Our target is a glyoxalase/bleomycin resistance protein/dioxygenase from the Terrabacteria group, possibly a single domain of it. The site combines a patch of beta strands, the loops around it and the end of the chain. The binder is a nanobody, and we number each chain sequentially, without an antibody scheme.

Target sequence: MTDSPAPGLHLQPMVHVQQMEPAVAFYEALGATVLHGSRDGDFVMLRIGDSQLGLLAHPPNPEQNEGTVELNFDTADDLAAVQTRLAAAGVTIVAPANDTGFGQQLQVATPDGLLVKINRLEPDRYR

Starting nanobody: QVKLEESGGGLVQAGGSLRLSCAASGRTSSLNRMGWFRQTPGKERELVAAINLETDSTHYADSVKGRFTISRDNAKSTVYLQMNSLKPEDTAVYYCAARTSPYSRIYWGPGTQVTVSS

Modelled complex:
Amino acid sequence: MTDSPAPGLHLQPMVHVQQMEPAVAFYEALGATVLHGSRDGDFVMLRIGDSQLGLLAHPPNPEQNEGTVELNFDTADDLAAVQTRLAAAGVTIVAPANDTGFGQQLQVATPDGLLVKINRLEPDRYR
Amino acid sequence: QVKLEESGGGLVQAGGSLRLSCAASGRTSSLNRMGWFRQTPGKERELVAAINLETDSTHYADSVKGRFTISRDNAKSTVYLQMNSLKPEDTAVYYCAARTSPYSRIYWGPGTQVTVSS
Repeated sequence: MTDSPAPGLHLQPMVHVQQMEPAVAFYEALGATVLHGSRDGDFVMLRIGDSQLGLLAHPPNPEQNEGTVELNFDTADDLAAVQTRLAAAGVTIVAPANDTGFGQQLQVATPDGLLVKINRLEPDRYR
Repeated sequence: QVKLEESGGGLVQAGGSLRLSCAASGRTSSLNRMGWFRQTPGKERELVAAINLETDSTHYADSVKGRFTISRDNAKSTVYLQMNSLKPEDTAVYYCAARTSPYSRIYWGPGTQVTVSS
């Protein structure tokens, strides 16, 4: 606990897979369990140890510079405030914080150009 | 995959009403959100209304609040947009949209034209 709050970003890796069920079975062999989602759907959230790993059963979108493995962060924090802090720290903003009704997301890039997505989620929804 | 198909569009006079439907088919069991966007030529698609299929909470663009209502059937495979008190500025192609998680891509329908004449 500090006198100034730190951002509450939680790492949430996402991996694009070709077929959901074999992918889930692979991670279950590593000790993962399904936390959310359906083995016959296009999204599954896995828990392994203290971490979460998400699977997306559709290809990455190269027009949006998505890789097969995408680093996401989840937060309950206000994304406009996160964006202001990160921009002040010199972080490249790729897409400013936006609320489409389908989710709130901020996109930034690492110095090496890796796309990083920061999502504001409803509390405890995928925990 | 999920396939979406809109219906119910058409021509209507200002002040009138229309009801749009969007049927989802395919792997629909884990759909998280569905909603409606609209687009006029030369502009980006804009959100009209969305419904969270897990909680039934709804979200509306300010421009349609109080006039449009999003709802769904009990099977969670079809959503509706009841559009009342239509204005000429509501003229657009209306697209159904769906996704299975905050991380997933958005599935889009082909769109249905709504034209509101003054």

Nothing here has been made or measured; all structures and binding outcomes are computed.

At the start, the nanobody's CDR3 lies across target Phe43 and the neighbouring strands, while CDR1 and CDR2 reach target Asp40, Arg125 and Tyr126. Each design is compared with the parent sequence, meaning the best so far. Substituted residues always belong to the binder, and the partners they touch belong to the target.

We begin with N32D, E54R and P102S. Asn32 hydrogen-bonds to Tyr126, Glu54 forms a salt bridge with Arg125, and Pro102 rests against Leu121 and Tyr126. Computed binding goes down sharply. No reliable pose emerges, so we cannot inspect new contacts, but losing a charge pair and a nonpolar ring together may be costly.

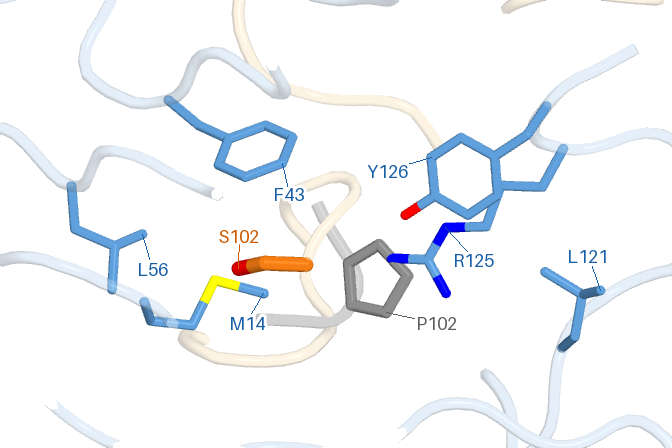
P102S near target Leu121 and Tyr126, with the old side chain gray, the new one orange and target residues blue. In every panel, a dashed line is a polar contact in that particular model; the text goes by what most predictions agree on, which may be fewer bonds.

Next come E54W, T100K and S101N. Glu54 pairs with Arg125, binder Thr100 hydrogen-bonds to Asp42, and Ser101 sits against Phe43. This design is predicted to bind much more weakly, and its placement is uncertain. Larger side chains may crowd the CDR3 tip, though the salt bridge is also removed.

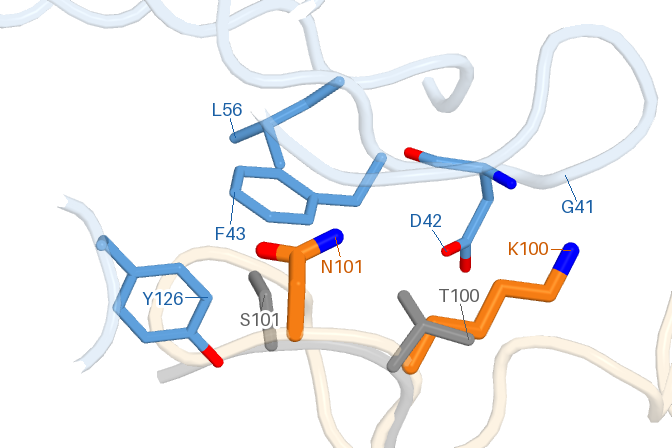
S101N and T100K, laid onto the earlier pose, near target Asp42 and Phe43.

Now consider R27M, S57F and S104A. Arg27 hydrogen-bonds to the backbone of Asp40, Ser57 has no lasting partner, and Ser104 grazes Asp42, Phe43, Leu56 and His58. The modelled interface improves. The pose shifts, with Met27 lying against Gly41 and Asp42, Phe57 reaching Asp124, and Ala104 staying peripheral. Added packing at both edges may explain the gain, though no substitution is isolated. All three enter the parent sequence.

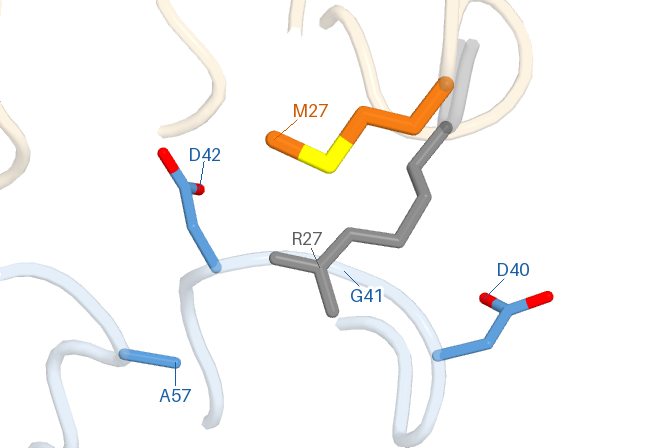
R27M beside target Asp40, Gly41 and Asp42.

The following design carries N52Y, E54S and Y103V. Asn52 hydrogen-bonds to the backbone of Arg125, and Glu54 now only brushes Arg127. Tyr103 lies among Gln12, Met14, Phe43, Met45 and Asn72 and hydrogen-bonds to Asp74. Predicted binding is reduced. Tyr52 makes new hydrogen bonds to Gly101 and Glu122, and Ser54 bonds to the backbone of Arg127, but Val103 reaches only Met14 and Phe43. Those gains probably cannot repay the loss of a ring that fills the strand pocket and a hydroxyl that anchors it.

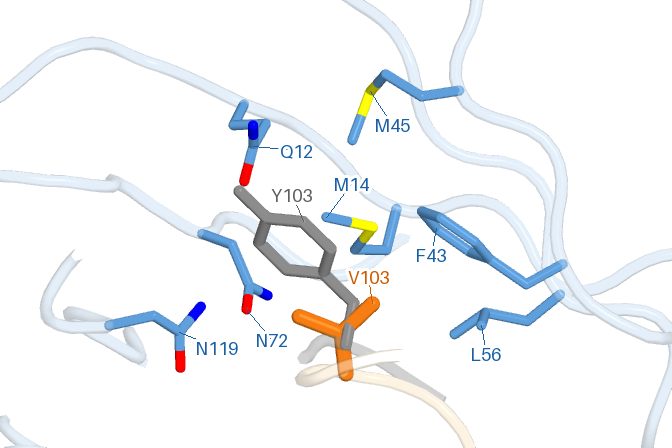
Y103V among target Gln12, Met14, Phe43 and Met45.

We turn to R33L, S101D and R105K. Arg33 hydrogen-bonds to the backbones of Gly101 and Arg125 and lies on Phe102. Ser101 touches Phe43, and Arg105 holds His58 through packing and a backbone hydrogen bond. We expect a weaker binder from this combination. Leu33 keeps some packing but cannot form side-chain hydrogen bonds, and Lys105 leaves His58, barely reaching Asn61. Asp101 gains a bond to His58, apparently too little to compensate.

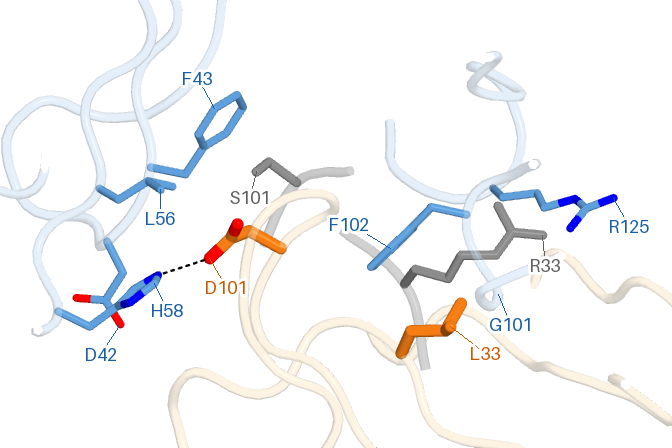
R33L and S101D with target Phe43, His58, Gly101 and Phe102.

Then we have N32R, T100I and R105E. In the parent sequence, Asn32 contacts Phe102, binder Thr100 bonds to Asp42, and Arg105 lies along His58. The modelled interface deteriorates badly, leaving no dependable pose. Isoleucine lacks the hydroxyl that Asp42 accepts, and Glu105 brings negative charge near target Glu66; either could contribute.

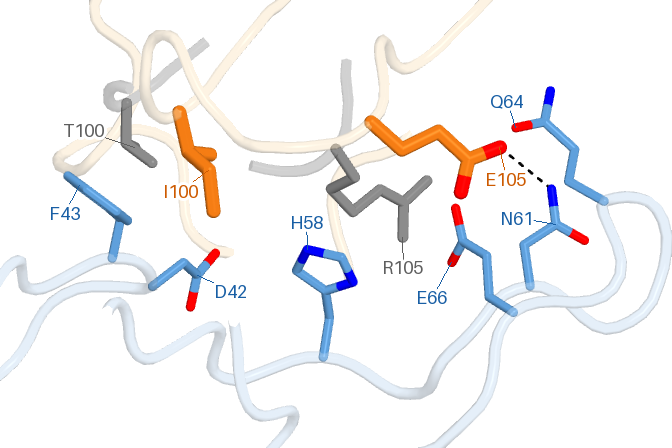
R105E and T100I near target Asp42, His58 and Glu66.

Take M27R with E54R. Met27 covers Gly41 and Asp42, while Glu54 skims Arg127. Computed binding goes down a long way. Arg27 regains its bond to the backbone of Asp40 at the expense of the methionine's packing, and Arg54 hardly meets Arg127. Lost packing or charge repulsion may matter, but these small contact changes do not explain so large a drop.

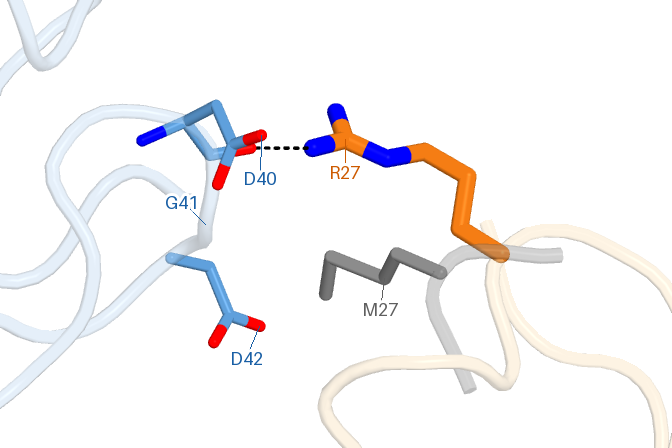
M27R beside target Asp40, Gly41 and Asp42.

Our next substitutions are R33K, S101K and A104L. Arg33 bridges the backbones of Gly101 and Arg125, Ser101 meets Phe43, and Ala104 lightly touches Asp42, Leu56 and His58. The design is expected to be a far weaker binder. Lys33 keeps only Phe102, Lys101 scarcely reaches Phe43, and Leu104 settles against Gly103, Asn119 and Leu121 in a shifted pose. Extra bulk in CDR3 probably displaces the binder, and lysine does not reproduce arginine's hydrogen bonds.

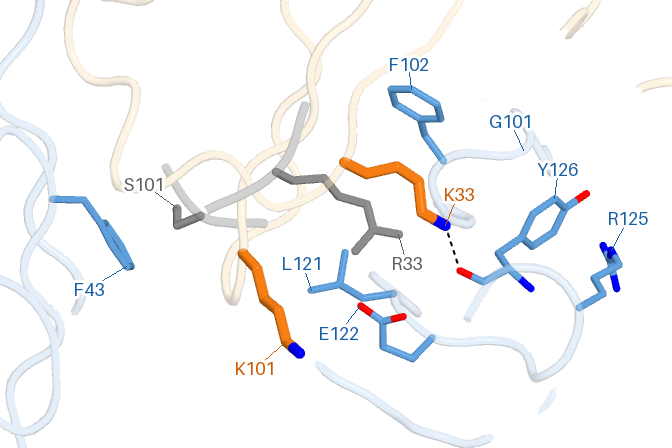
R33K and S101K with target Phe43, Gly101, Phe102 and Arg125.

Now we pair N32L with E54R. Asn32 rests on Phe102, and Glu54 makes only glancing contact with Arg127. This design is predicted to bind more tightly. Leu32 lies against Tyr126, Arg54 stays at the margin, and framework residues Phe37 and Leu47 close onto target Phe102. Since E54R also appears in designs that lose ground, the likelier source is leucine's nonpolar fit to the aromatic ring. Both substitutions carry forward.

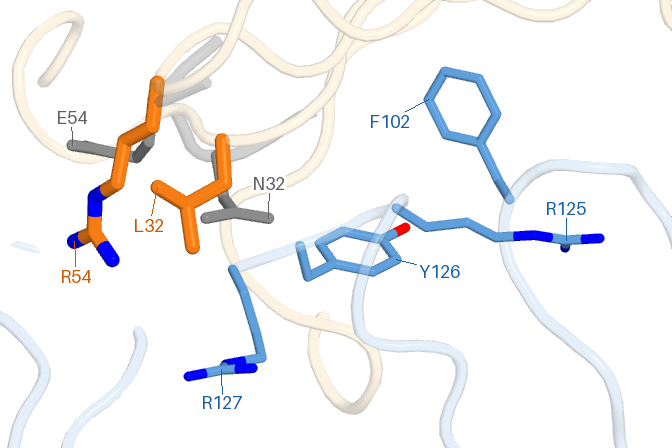
N32L and E54R near target Phe102, Tyr126 and Arg127.

From this parent sequence come R33K, S101V and I106L. Arg33 bonds to the backbone of Gly101 and lies against Phe102, Arg125 and Tyr126. Ser101 contacts Phe43, and Ile106 contacts Phe102. Predicted binding is greatly reduced, with no trustworthy pose. Even modest changes of shape may disturb the fit around these rings, although we cannot single one out.

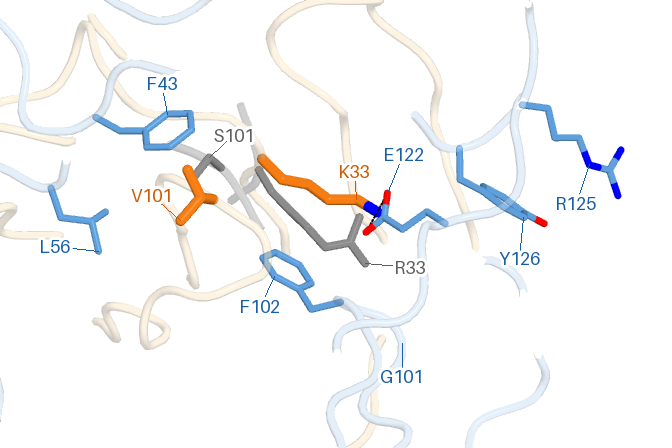
R33K and S101V near target Phe43, Phe102 and Tyr126.

Another design combines S30K, Y103Q and A104S. Ser30 brushes Ser38, Asp40 and Gly41, Tyr103 fills the strand pocket and bonds to Asp74, and Ala104 grazes Asp42, Leu56 and His58. Computed binding goes down steeply, and the binder finds no convincing position. Glutamine can hydrogen-bond but lacks a broad ring, so, as with valine, an underfilled pocket is a plausible cause.

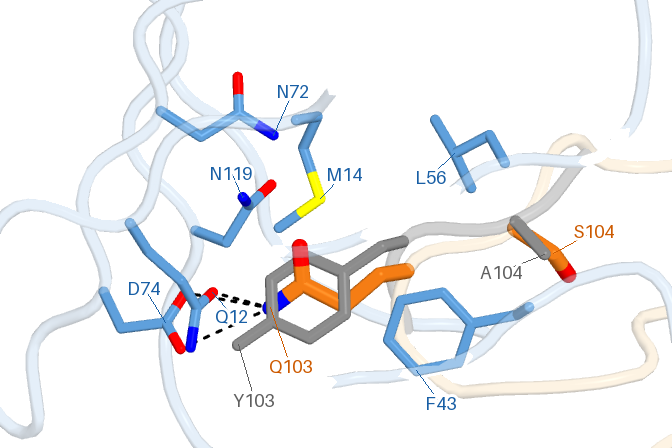
Y103Q and A104S near target Met14, Phe43, Leu56 and Asp74.

In CDR2 we examine N52I and T55I. Asn52 hydrogen-bonds to the backbones of Asp124 and Arg127 and leans on Arg125, while Thr55 just reaches Arg127. The modelled interface deteriorates substantially. Ile52 retains the packing without the hydrogen bonds, Ile55 hardly touches Arg125, and binder Arg33 loses Arg125 and Tyr126. The exposed backbone at the target's tail probably needs a polar partner.

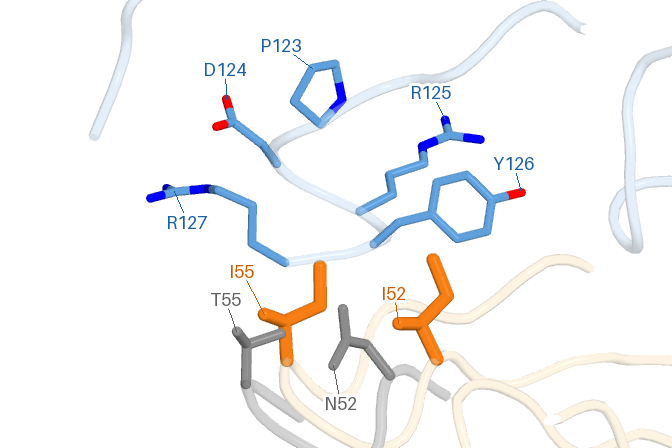
N52I and T55I alongside target Asp124, Arg125 and Arg127.

Next are S30R and A98I. Ser30 sits at the fringe of Ser38, Asp40 and Gly41, and Ala98 only grazes Phe102. Much weaker binding is predicted. Arg30 finds no stable partner, and Ile98 adds no real packing. Binder Met27 and Leu32 both lose their contacts, suggesting that the added bulk unsettles CDR1.

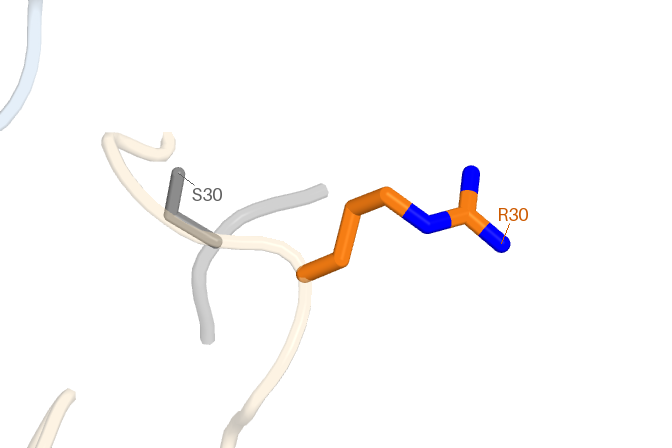
S30R, with the old binder laid onto the new pose and no target residue close enough to draw.

We move to S30E, L32Y and R99Y. Ser30 borders the loop around Asp40, and Leu32 rests on Tyr126. Arg99 bonds to the backbone of Phe102 and lies against both Phe102 and Tyr126. We expect a much weaker binder, and no pose is credible. Glu30 may be repelled by Asp40, while the new tyrosines could crowd the target's rings and cost the arginine's hydrogen bond.

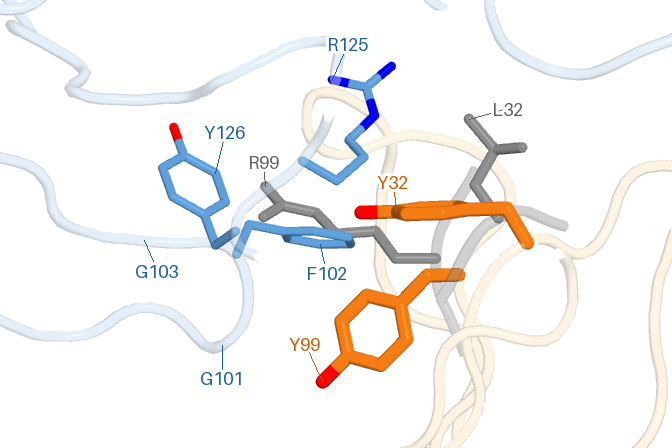
R99Y and L32Y near target Phe102 and Tyr126.

Now take T100S and A104S. Binder Thr100 presses against Asp42 and hydrogen-bonds to it, and Ala104 remains on the edge of Asp42, Leu56 and His58. Computed binding goes up. Ser100 keeps the hydrogen bond and meets Phe43, while Ser104 still makes little contact. In CDR1, Ser29 now bonds to Asp40 and Ser30 to the backbone of Ser38. Removing a methyl group while keeping the hydroxyl may let these loops sit closer. The pair joins the parent sequence.

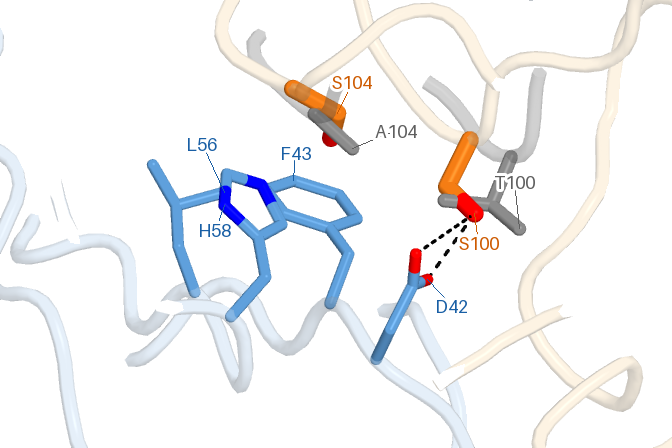
T100S and A104S with target Asp42, Phe43, Leu56 and His58.

Then come S30A and I106Q. Ser30 now hydrogen-bonds to the backbones of Ser38 and Phe43, and Ile106 lies against Phe102. Predicted binding is severely reduced. Ala30 only skims the loop, binder Ser29 loses Asp40, and Gln106 leaves Phe102, barely touching target Thr100. Losing a polar anchor and a nonpolar contact together probably accounts for it.

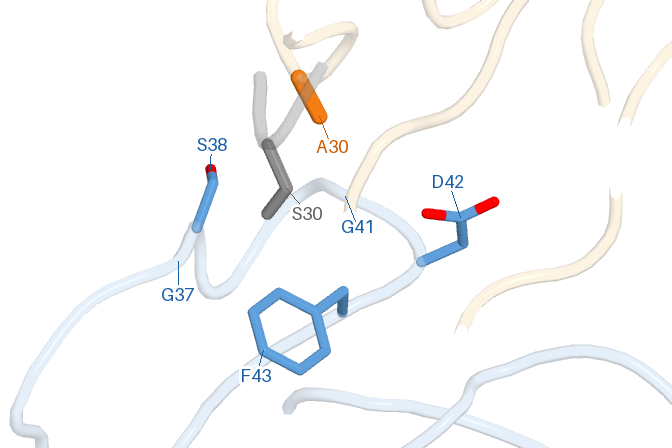
S30A beside target Ser38, Gly41 and Phe43.

The best design overall is therefore the one made by T100S and A104S. It differs from the start by R27M, N32L, E54R, S57F and T100S, with position 104 back to serine. It is predicted to bind far more tightly than the start, with a confidently modelled interface.

Final nanobody: QVKLEESGGGLVQAGGSLRLSCAASGMTSSLLRMGWFRQTPGKERELVAAINLRTDFTHYADSVKGRFTISRDNAKSTVYLQMNSLKPEDTAVYYCAARSSPYSRIYWGPGTQVTVSS

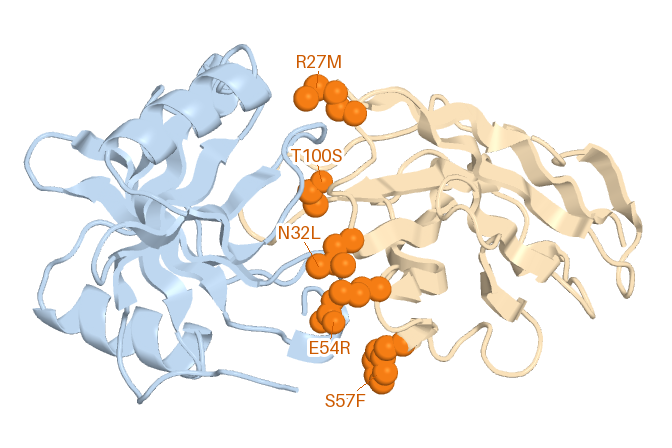
The final complex, with the target pale blue, the binder pale orange and side chains that differ from the start as orange spheres.

So what does this target want? Because the substitutions come in groups, these preferences are inferences. The predictions favor tyrosine at binder position 103, filling the pocket by target Met14 and Phe43 and bonding to Asp74. They favor enclosing target Phe102 with binder Phe37, Leu47 and Ile106, while Arg33 and Arg99 bond to that loop's backbone and Leu32 covers target Tyr126.

Around target Ser38 to Phe43, they favor small hydroxyl side chains at binder positions 29, 30, 100 and 101, with methionine at 27. At the target's tail, binder Asn52 supplies backbone hydrogen bonds and Phe57 adds packing, while across the site binder Arg105 holds target His58.

The changes to avoid are bulk at binder positions 30, 100, 101 and 104, a smaller residue at 103, lysine in place of Arg33 or Arg105, and any swap that leaves the target's exposed backbone without its hydrogen-bonding partners.